# Minibinder variants against a Photobacterium DUF1840 protein

The starting design is an 86-residue helical minibinder, and its target is a DUF1840 domain-containing protein from Photobacterium. All structures and binding effects here are computed rather than measured, and may be mistaken.

Target sequence: MLITFHSKASANITMFGHVAKQLIHMMGYCENVPGIIDVDDVPKALENLQKSLVVTKAQEDAQQAAETEKDDDPWDDSEPDISMLTRARPLIEMLEAAIEEECTVMWESDS

Starting design: PSIRQRVKRIMKRLLEIMIENGMEDEFIERLRALQNDDSLSLAYVFDGLFYLFNRAMLHIDPNSPDYRELEELHRGLVEAVKEVYQ

The predicted pose of the binder on its target:
């Protein structure tokens, strides 16, 4: 399932639905699709997202540190993970643009 | 053509567009890493490509021919994902 974020202030952002829903939850919204953030609520949504990303970053760093201690394990052929903060950066930029341009942010499924 | 062949063609053209438009080396290197490791799962490759497309579409002039080509490539990526995951 793919989810696309839309705003008049920014280009569309497409990602896997489970990633998008996690970001929607971090913004303080129900993970229902479709959804919308009203203009007046966009600053709070960005604040909520950034606050949650600080916590998520700390959790990811702790897990990565544990995995680094096991780097000698020949069974550990896992692919490098893209951090949630990295995945969130385009959405953060969209929210910032939406604040500046006083636009809504919405999302819908692409399936 | 196979899903992997279609995705490789998308990556090649995306890389050219990103270089031509002077995108930061971080994005170029990330795309080359996806391109050069044939052992990566499709899920991992798709996830990385969506991130890179999102970055490219935010930074490239939406009125340019390159942006229109990005939209076509992105549509092709979405279609490839749908064929794999239905």
């Amino acid at each position: 399932m793919l989810i696309t974020f839309h705003s008049k202030a920014s280009a569309n952002i497409t990602m896997f639905g489970h990633v998008a829903k996690q970001l929607i939850h971090m913004m303080g919204y129900c993970e229902n699709v479709p959804g919308i953030i009203d203009v007046d609520d966009v600053p709070k949504a960005l604040e909520n997202l950034q606050k949650s990303l600080v916590v998520t970053k700390a959790q990811e760093d702790a897990q990565q540190a544990a995995e680094t201690e096991k780097d000698d394990d020949p069974w550990d052929d896992s692919e490098p993970d893209i951090s949630m903060l990295t995945r969130a950066r385009p959405l953060i930029e969209m929210l910032e643009a939406a604040i500046e341009e006083e636009c809504t942010v919405m999302w819908e499924s692409d399936s | 053509p196979s899903i992997r062949q279609r995705v490789k063609r998308i990556m090649k053209r995306l890389l050219e567009i990103m270089i031509e438009n002077g995108m930061e080396d971080e994005f170029i290197e990330r795309l080359r890493a996806l391109q050069n490791d044939d052992s990566l799962s499709l899920a991992y490759v798709f996830d990385g490509l969506f991130y890179l497309f999102n970055r490219a579409m935010l930074h490239i002039d939406p009125n340019s021919p390159d942006y229109r080509e990005l939209e076509e490539l992105h549509r092709g990526l979405v279609e490839a994902v749908k064929e794999v995951y239905q």

The binder sits on the target mainly through helices 3 and 4. Its F46, F50, H74, V78, V81 and Y85 cover a strand surface formed by target L2, T14 and F16, and its N54 hydrogen-bonds to the T14 backbone. Binder Y51 and L58 rest against the target helix around P90, while D47 and R55 form salt bridges with target R87 and E93, respectively. Binder S41 and Y44 hold the target loop at E79 and P80.

Each mutant is built on and compared with the template, the best design so far.

## 1. K82Y

K82Y, in binder helix 4, leaves predicted affinity about the same. The lysine hydrogen-bonds to the backbone of target D110. Tyrosine keeps that bond and also lies against target L2 and S111, but the added contact brings no evident benefit. The starting design remains the template.

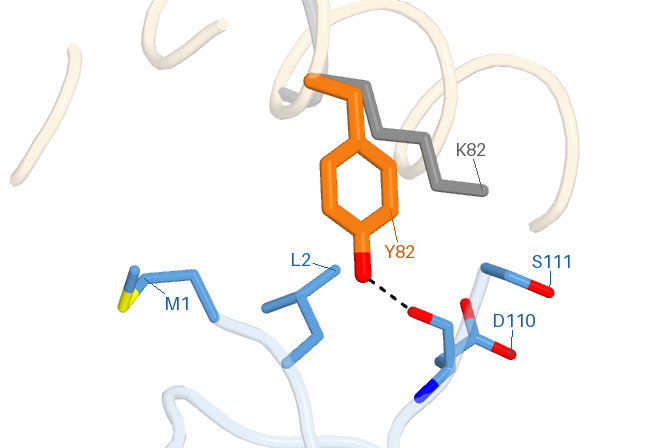
K82Y beside target M1, L2, D110 and S111, with the old side chain in gray, the new one in orange and target residues in blue. These views use one predicted model apiece and draw its polar contacts as dashes; the text follows the consensus of the predictions, so the two can differ.

## 2. F50W

F50W, in helix 3, is predicted to weaken binding greatly. Phenylalanine lies against target L2 and T14, whereas the tryptophan mutant cannot be placed reliably on the target. The larger double ring may not fit the space over these strands. F50 stays.

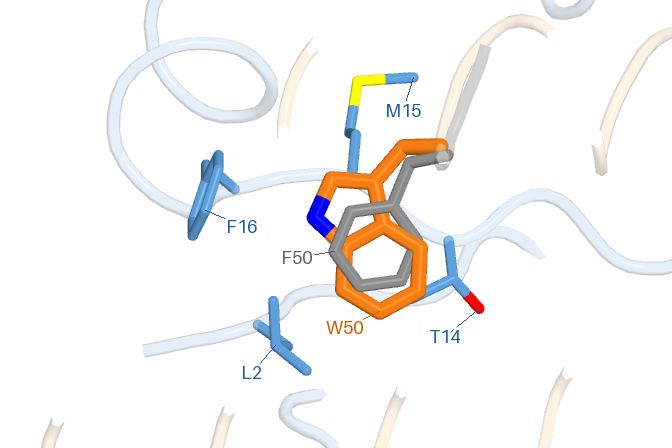
F50W with target L2, T14, M15 and F16.

## 3. N63D

The loop change N63D is predicted to be harmless. Neither asparagine nor aspartate makes lasting contact with the target, so the added negative charge probably has little to act on. The change is not carried forward.

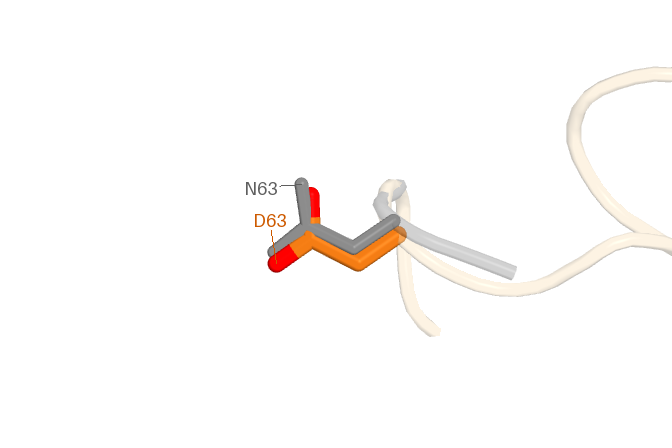
N63D, with no target residue near enough to draw.

## 4. Y44H

With Y44H in helix 3, the mutant ranks about level with the template. Tyrosine rests on target E79 and P80 and hydrogen-bonds to the P80 backbone, while the smaller histidine only grazes target D81. The contacts do not explain why this loss costs so little. The template keeps Y44.

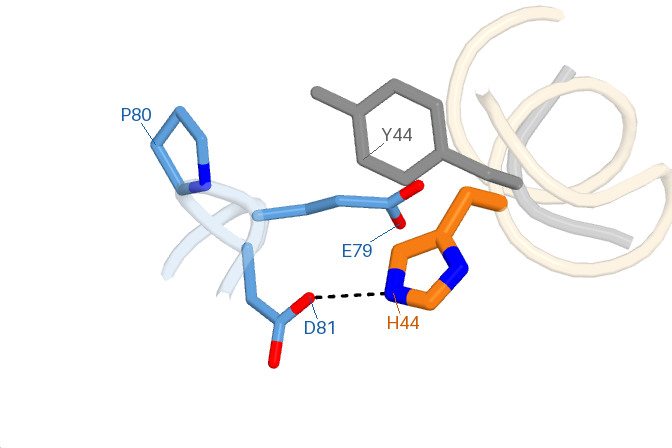
Y44H next to target E79, P80 and D81.

## 5. D47V

Predicted affinity decreases sharply with D47V, in helix 3. Aspartate touches target F16 and forms a salt bridge with target R87; with valine, no dependable binding arrangement emerges. Losing the charge that pairs with R87 is a likely cause, and valine's beta-branched shape also suits helices poorly. The change is dropped.

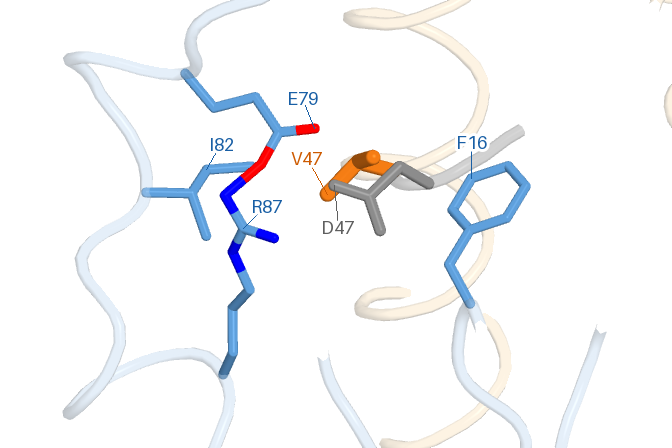
D47V among target F16, E79, I82 and R87.

## 6. F27L

F27L, in helix 2, is predicted to strengthen binding greatly. Neither side chain has a steady contact with the target. Elsewhere, binder L58 gains contact with target E93, while binder R55 loses its salt bridge to E93 and sits near the like-charged target R89.

These shifts do not readily explain the gain. One possibility is that the smaller leucine lets the binder's helices settle into a better shape. This mutant becomes the template.

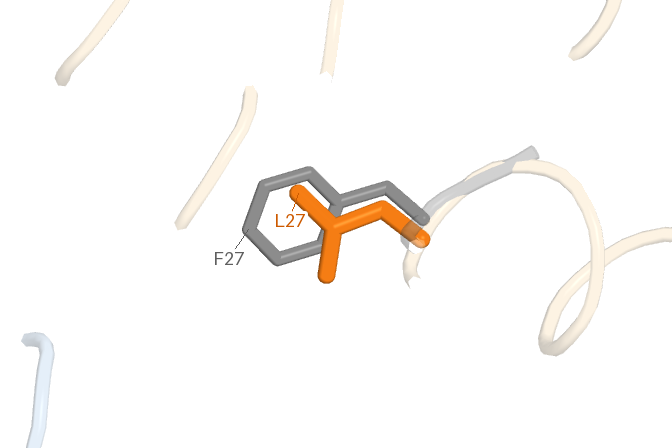
F27L, with no target residue within drawing distance.

## 7. E24W

E24W, in a binder loop, ranks far worse. In the current template, the glutamate forms a salt bridge with target R89, whereas tryptophan finds no stable partner. Binder F50 also loses contact with target M15, and binder R55 leaves target R89 and P90. The acid may help secure this edge of the interface by offsetting the nearby arginines. E24 is retained.

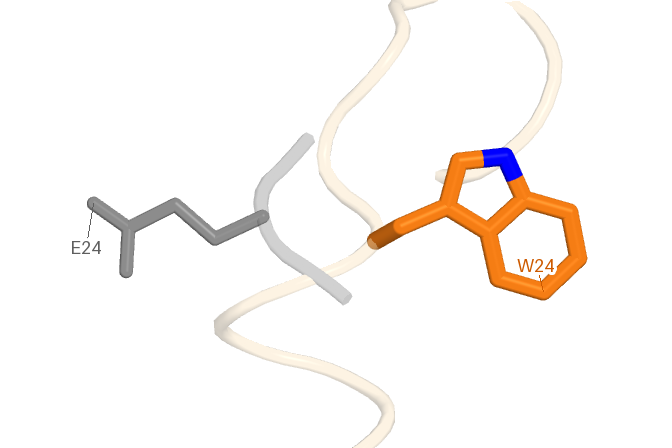
E24W with the old binder laid onto the new pose and no target residue close enough to draw.

## 8. D47I

D47I is predicted to be very harmful. The aspartate's contact with target F16 and salt bridge to R87 give way to a complex with no trustworthy placement. Isoleucine offers more nonpolar surface than valine but is likewise uncharged and beta-branched, which suggests that such bulk cannot stand in for the acid. The template is unchanged.

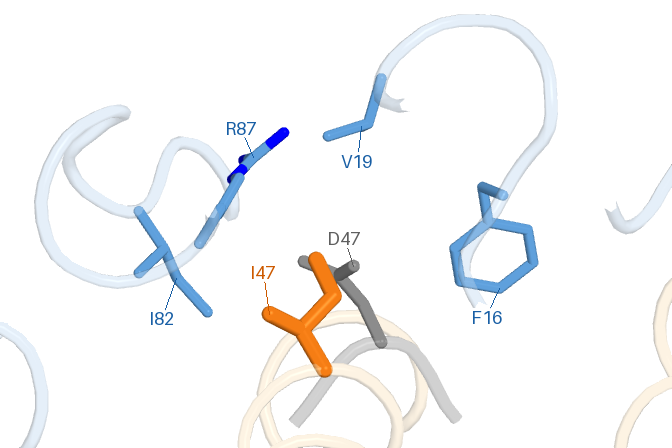
D47I with target F16, V19, I82 and R87.

## 9. D47E

Predicted affinity increases with D47E. Glutamate preserves the contact with target F16 and the salt bridge to R87, and adds packing against target I82 and R87. The mutant gives up contacts between binder F50 and target M15, and between binder R55 and target P90.

The extra methylene plausibly fills the site better while keeping the charge that valine and isoleucine lack. Glutamate also favors a helix more than aspartate does. D47E joins F27L in the template.

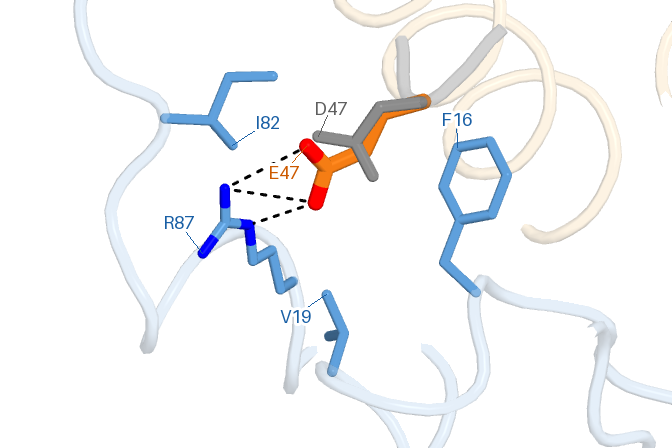
D47E with target F16, V19, I82 and R87.

## 10. Y44Q

Y44Q is predicted to weaken binding. Tyrosine now lies against target E79, P80 and I82 and still bonds to the P80 backbone. Glutamine merely brushes target S78 and E79, and binder S41 loses its hydrogen bonds to E79. That wider loosening of the loop may distinguish glutamine from the tolerated histidine, though the two are compared with different templates. Y44 stays.

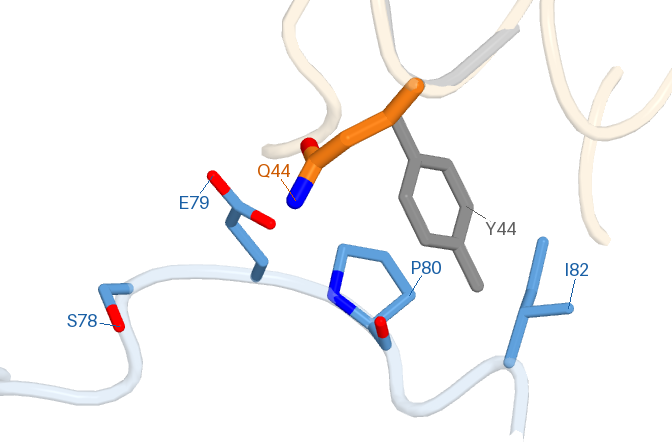
Y44Q beside target S78, E79, P80 and I82.

## 11. Y51Q

Y51Q, in helix 3, makes little difference to predicted affinity. The tyrosine ring leans on target T86 and P90, while glutamine makes only glancing contact with target I82, T86 and R87. Although the ring is in the interface, it appears dispensable. The change is not adopted.

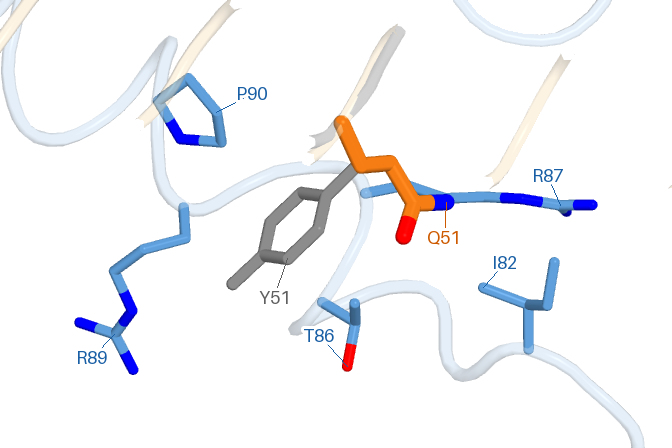
Y51Q facing target I82, T86, R87, R89 and P90.

## 12. Y44R

The Y44R mutant ranks worse. Arginine keeps contact with target E79 and forms a salt bridge with D81, but gives up tyrosine's packing on target P80 and I82 and its bond to the P80 backbone. As with glutamine, the hydrogen bonds from binder S41 to target E79 disappear. The new charge pair apparently cannot make up for these losses, and the template keeps tyrosine.

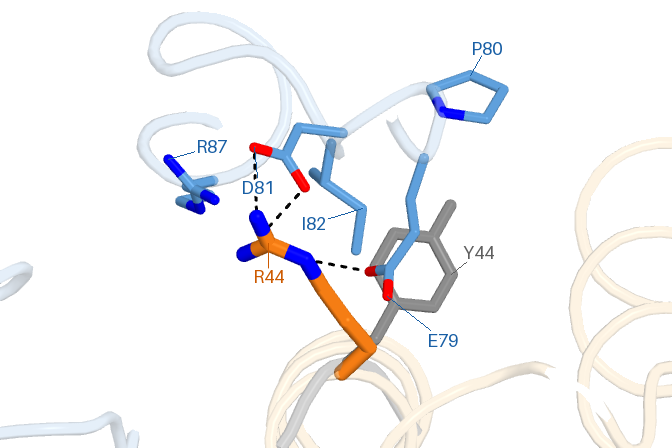
Y44R alongside target E79, P80, D81, I82 and R87.

## 13. L58V

L58V, in helix 3, is predicted to be harmless. Leucine sits against target P90 and E93; the shorter valine just reaches target S10 and A11. Binder N54 gains a hydrogen bond to the target N12 backbone, and binder H74 gains one to target T14.

Meanwhile, binder Y44 loses its bond to target P80, and binder E47 and Y51 lose contact with target F16 and T86, respectively. The gains and losses may roughly cancel. L58 remains.

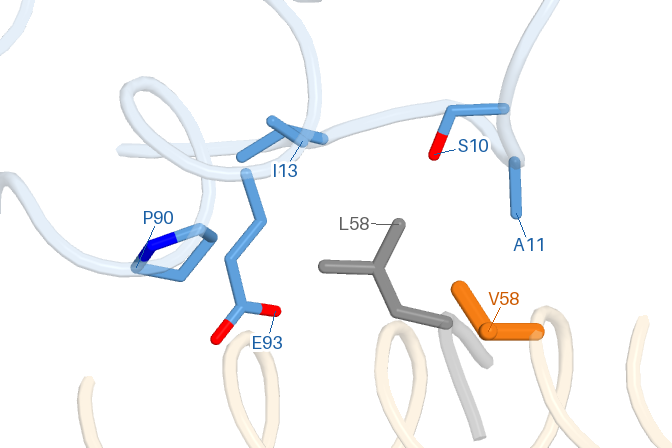
L58V near target S10, A11, I13, P90 and E93.

## 14. R55E

Reversing a charge in helix 3 with R55E leaves the ranking about where it is. Arginine lies against target R89, putting positive charges close together. Glutamate contacts target P90 instead, but sits near the negative target E93. One repulsion seems to replace another, and the change is not kept.

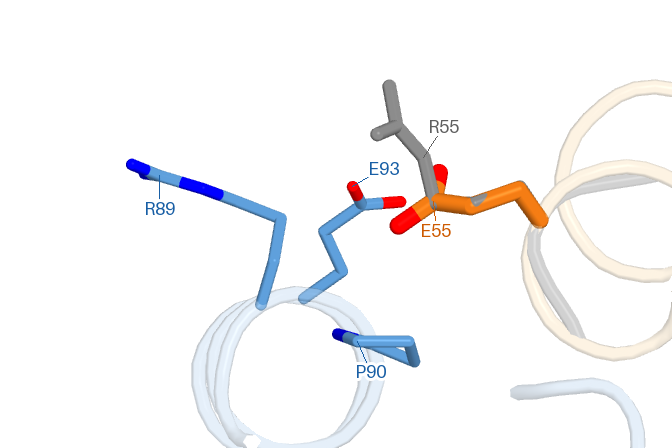
R55E with target R89, P90 and E93.

## 15. R30Y

With R30Y in helix 2, predicted affinity decreases steeply. Arginine only skims target T86, and tyrosine only skims target I82, so the contacts do not account for an effect this large. The cause could lie in the binder's own packing or in the lost charge. R30 stays.

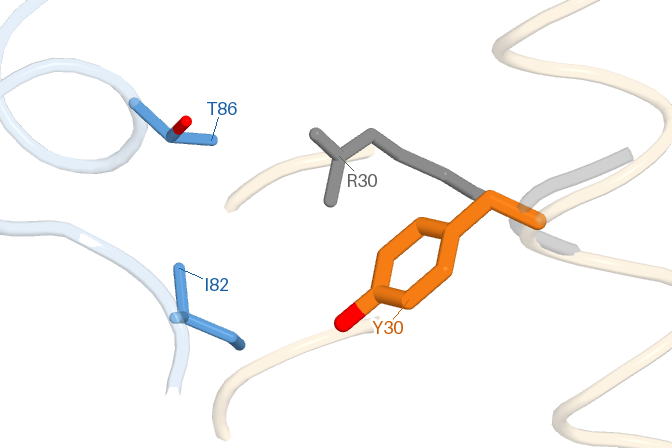
R30Y near target I82 and T86.

## 16. R55M

R55M is predicted to be helpful. Methionine keeps the arginine's contact with target R89 without the like charge, and also rests on target P90. Binder H59 gains a hydrogen bond to target E93, binder F50 reaches target F16, and binder L58 trades target E93 for I13.

With target R89 and E93 both nearby, either charge at position 55 meets a like charge. A flexible, neutral side chain probably suits the site because it packs there without repelling either. R55M enters the template.

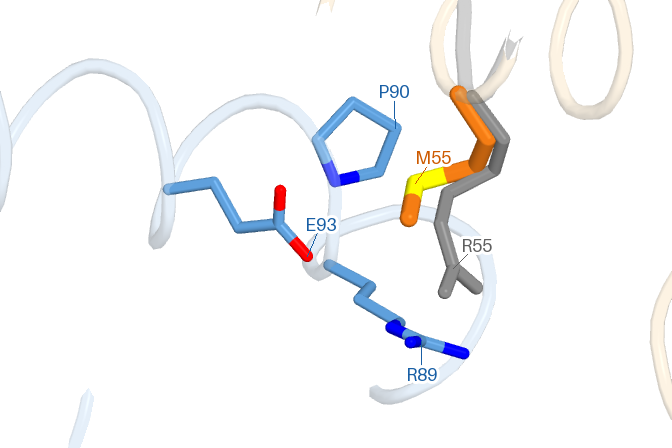
R55M with target R89, P90 and E93.

## 17. Y85F

Y85F, in helix 4, ranks about the same as the template. Both rings lie against target F16, suggesting that the hydroxyl contributes little. Binder H59 gains packing on target E93, while binder E47 and F50 lose packing on target R87 and F16, respectively. The template keeps Y85.

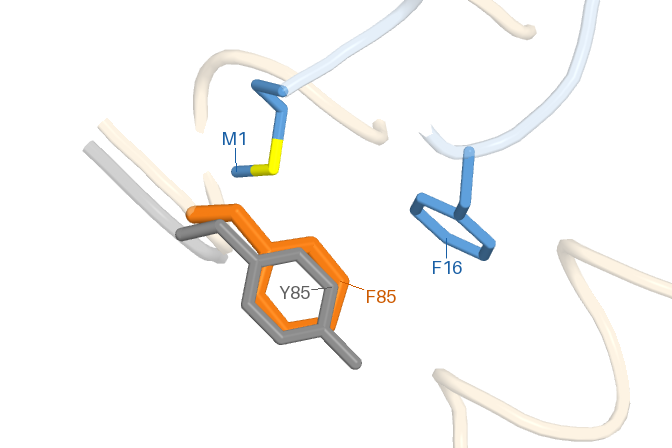
Y85F beside target M1 and F16.

## The best design and what the target favors

The best-ranked design carries F27L, D47E and R55M, and its predicted binding is far stronger than that of the starting design.

Final design: PSIRQRVKRIMKRLLEIMIENGMEDELIERLRALQNDDSLSLAYVFEGLFYLFNMAMLHIDPNSPDYRELEELHRGLVEAVKEVYQ

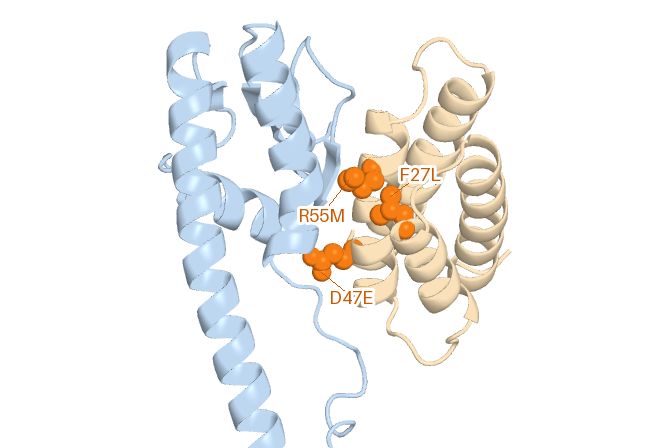
The whole final complex, with the target in pale blue, the binder in pale orange and the side chains changed by F27L, D47E and R55M as orange spheres.

The predictions favor a largely nonpolar face over target L2, T14 and F16, supplied by binder F46, F50, H74, V78, V81 and Y85, with binder N54 bonding to the target T14 backbone. Of these positions, only 50 and 85 are varied. Phenylalanine is much preferred to tryptophan at 50, while tyrosine and phenylalanine both serve at 85.

Opposite the target's arginines, the predictions favor acids at binder positions 47 and 24. Glutamate at 47 pairs with target R87 and ranks above aspartate, and E24 pairs with target R89. Binder position 55, within reach of both target R89 and E93, does better with neutral methionine than with arginine or glutamate. At the target's E79 loop, tyrosine at binder position 44 goes with intact S41 hydrogen bonds, and histidine is tolerated in the starting design. Binder positions 51, 58, 63 and 82 accept the changes tried.

Helix 2 matters despite little direct contact, with leucine favored over phenylalanine at 27 and arginine over tyrosine at 30. The predictions argue against enlarging F50, replacing the acid at 24 or 47 with a hydrophobic residue, and exchanging the ring at 44 for glutamine or arginine.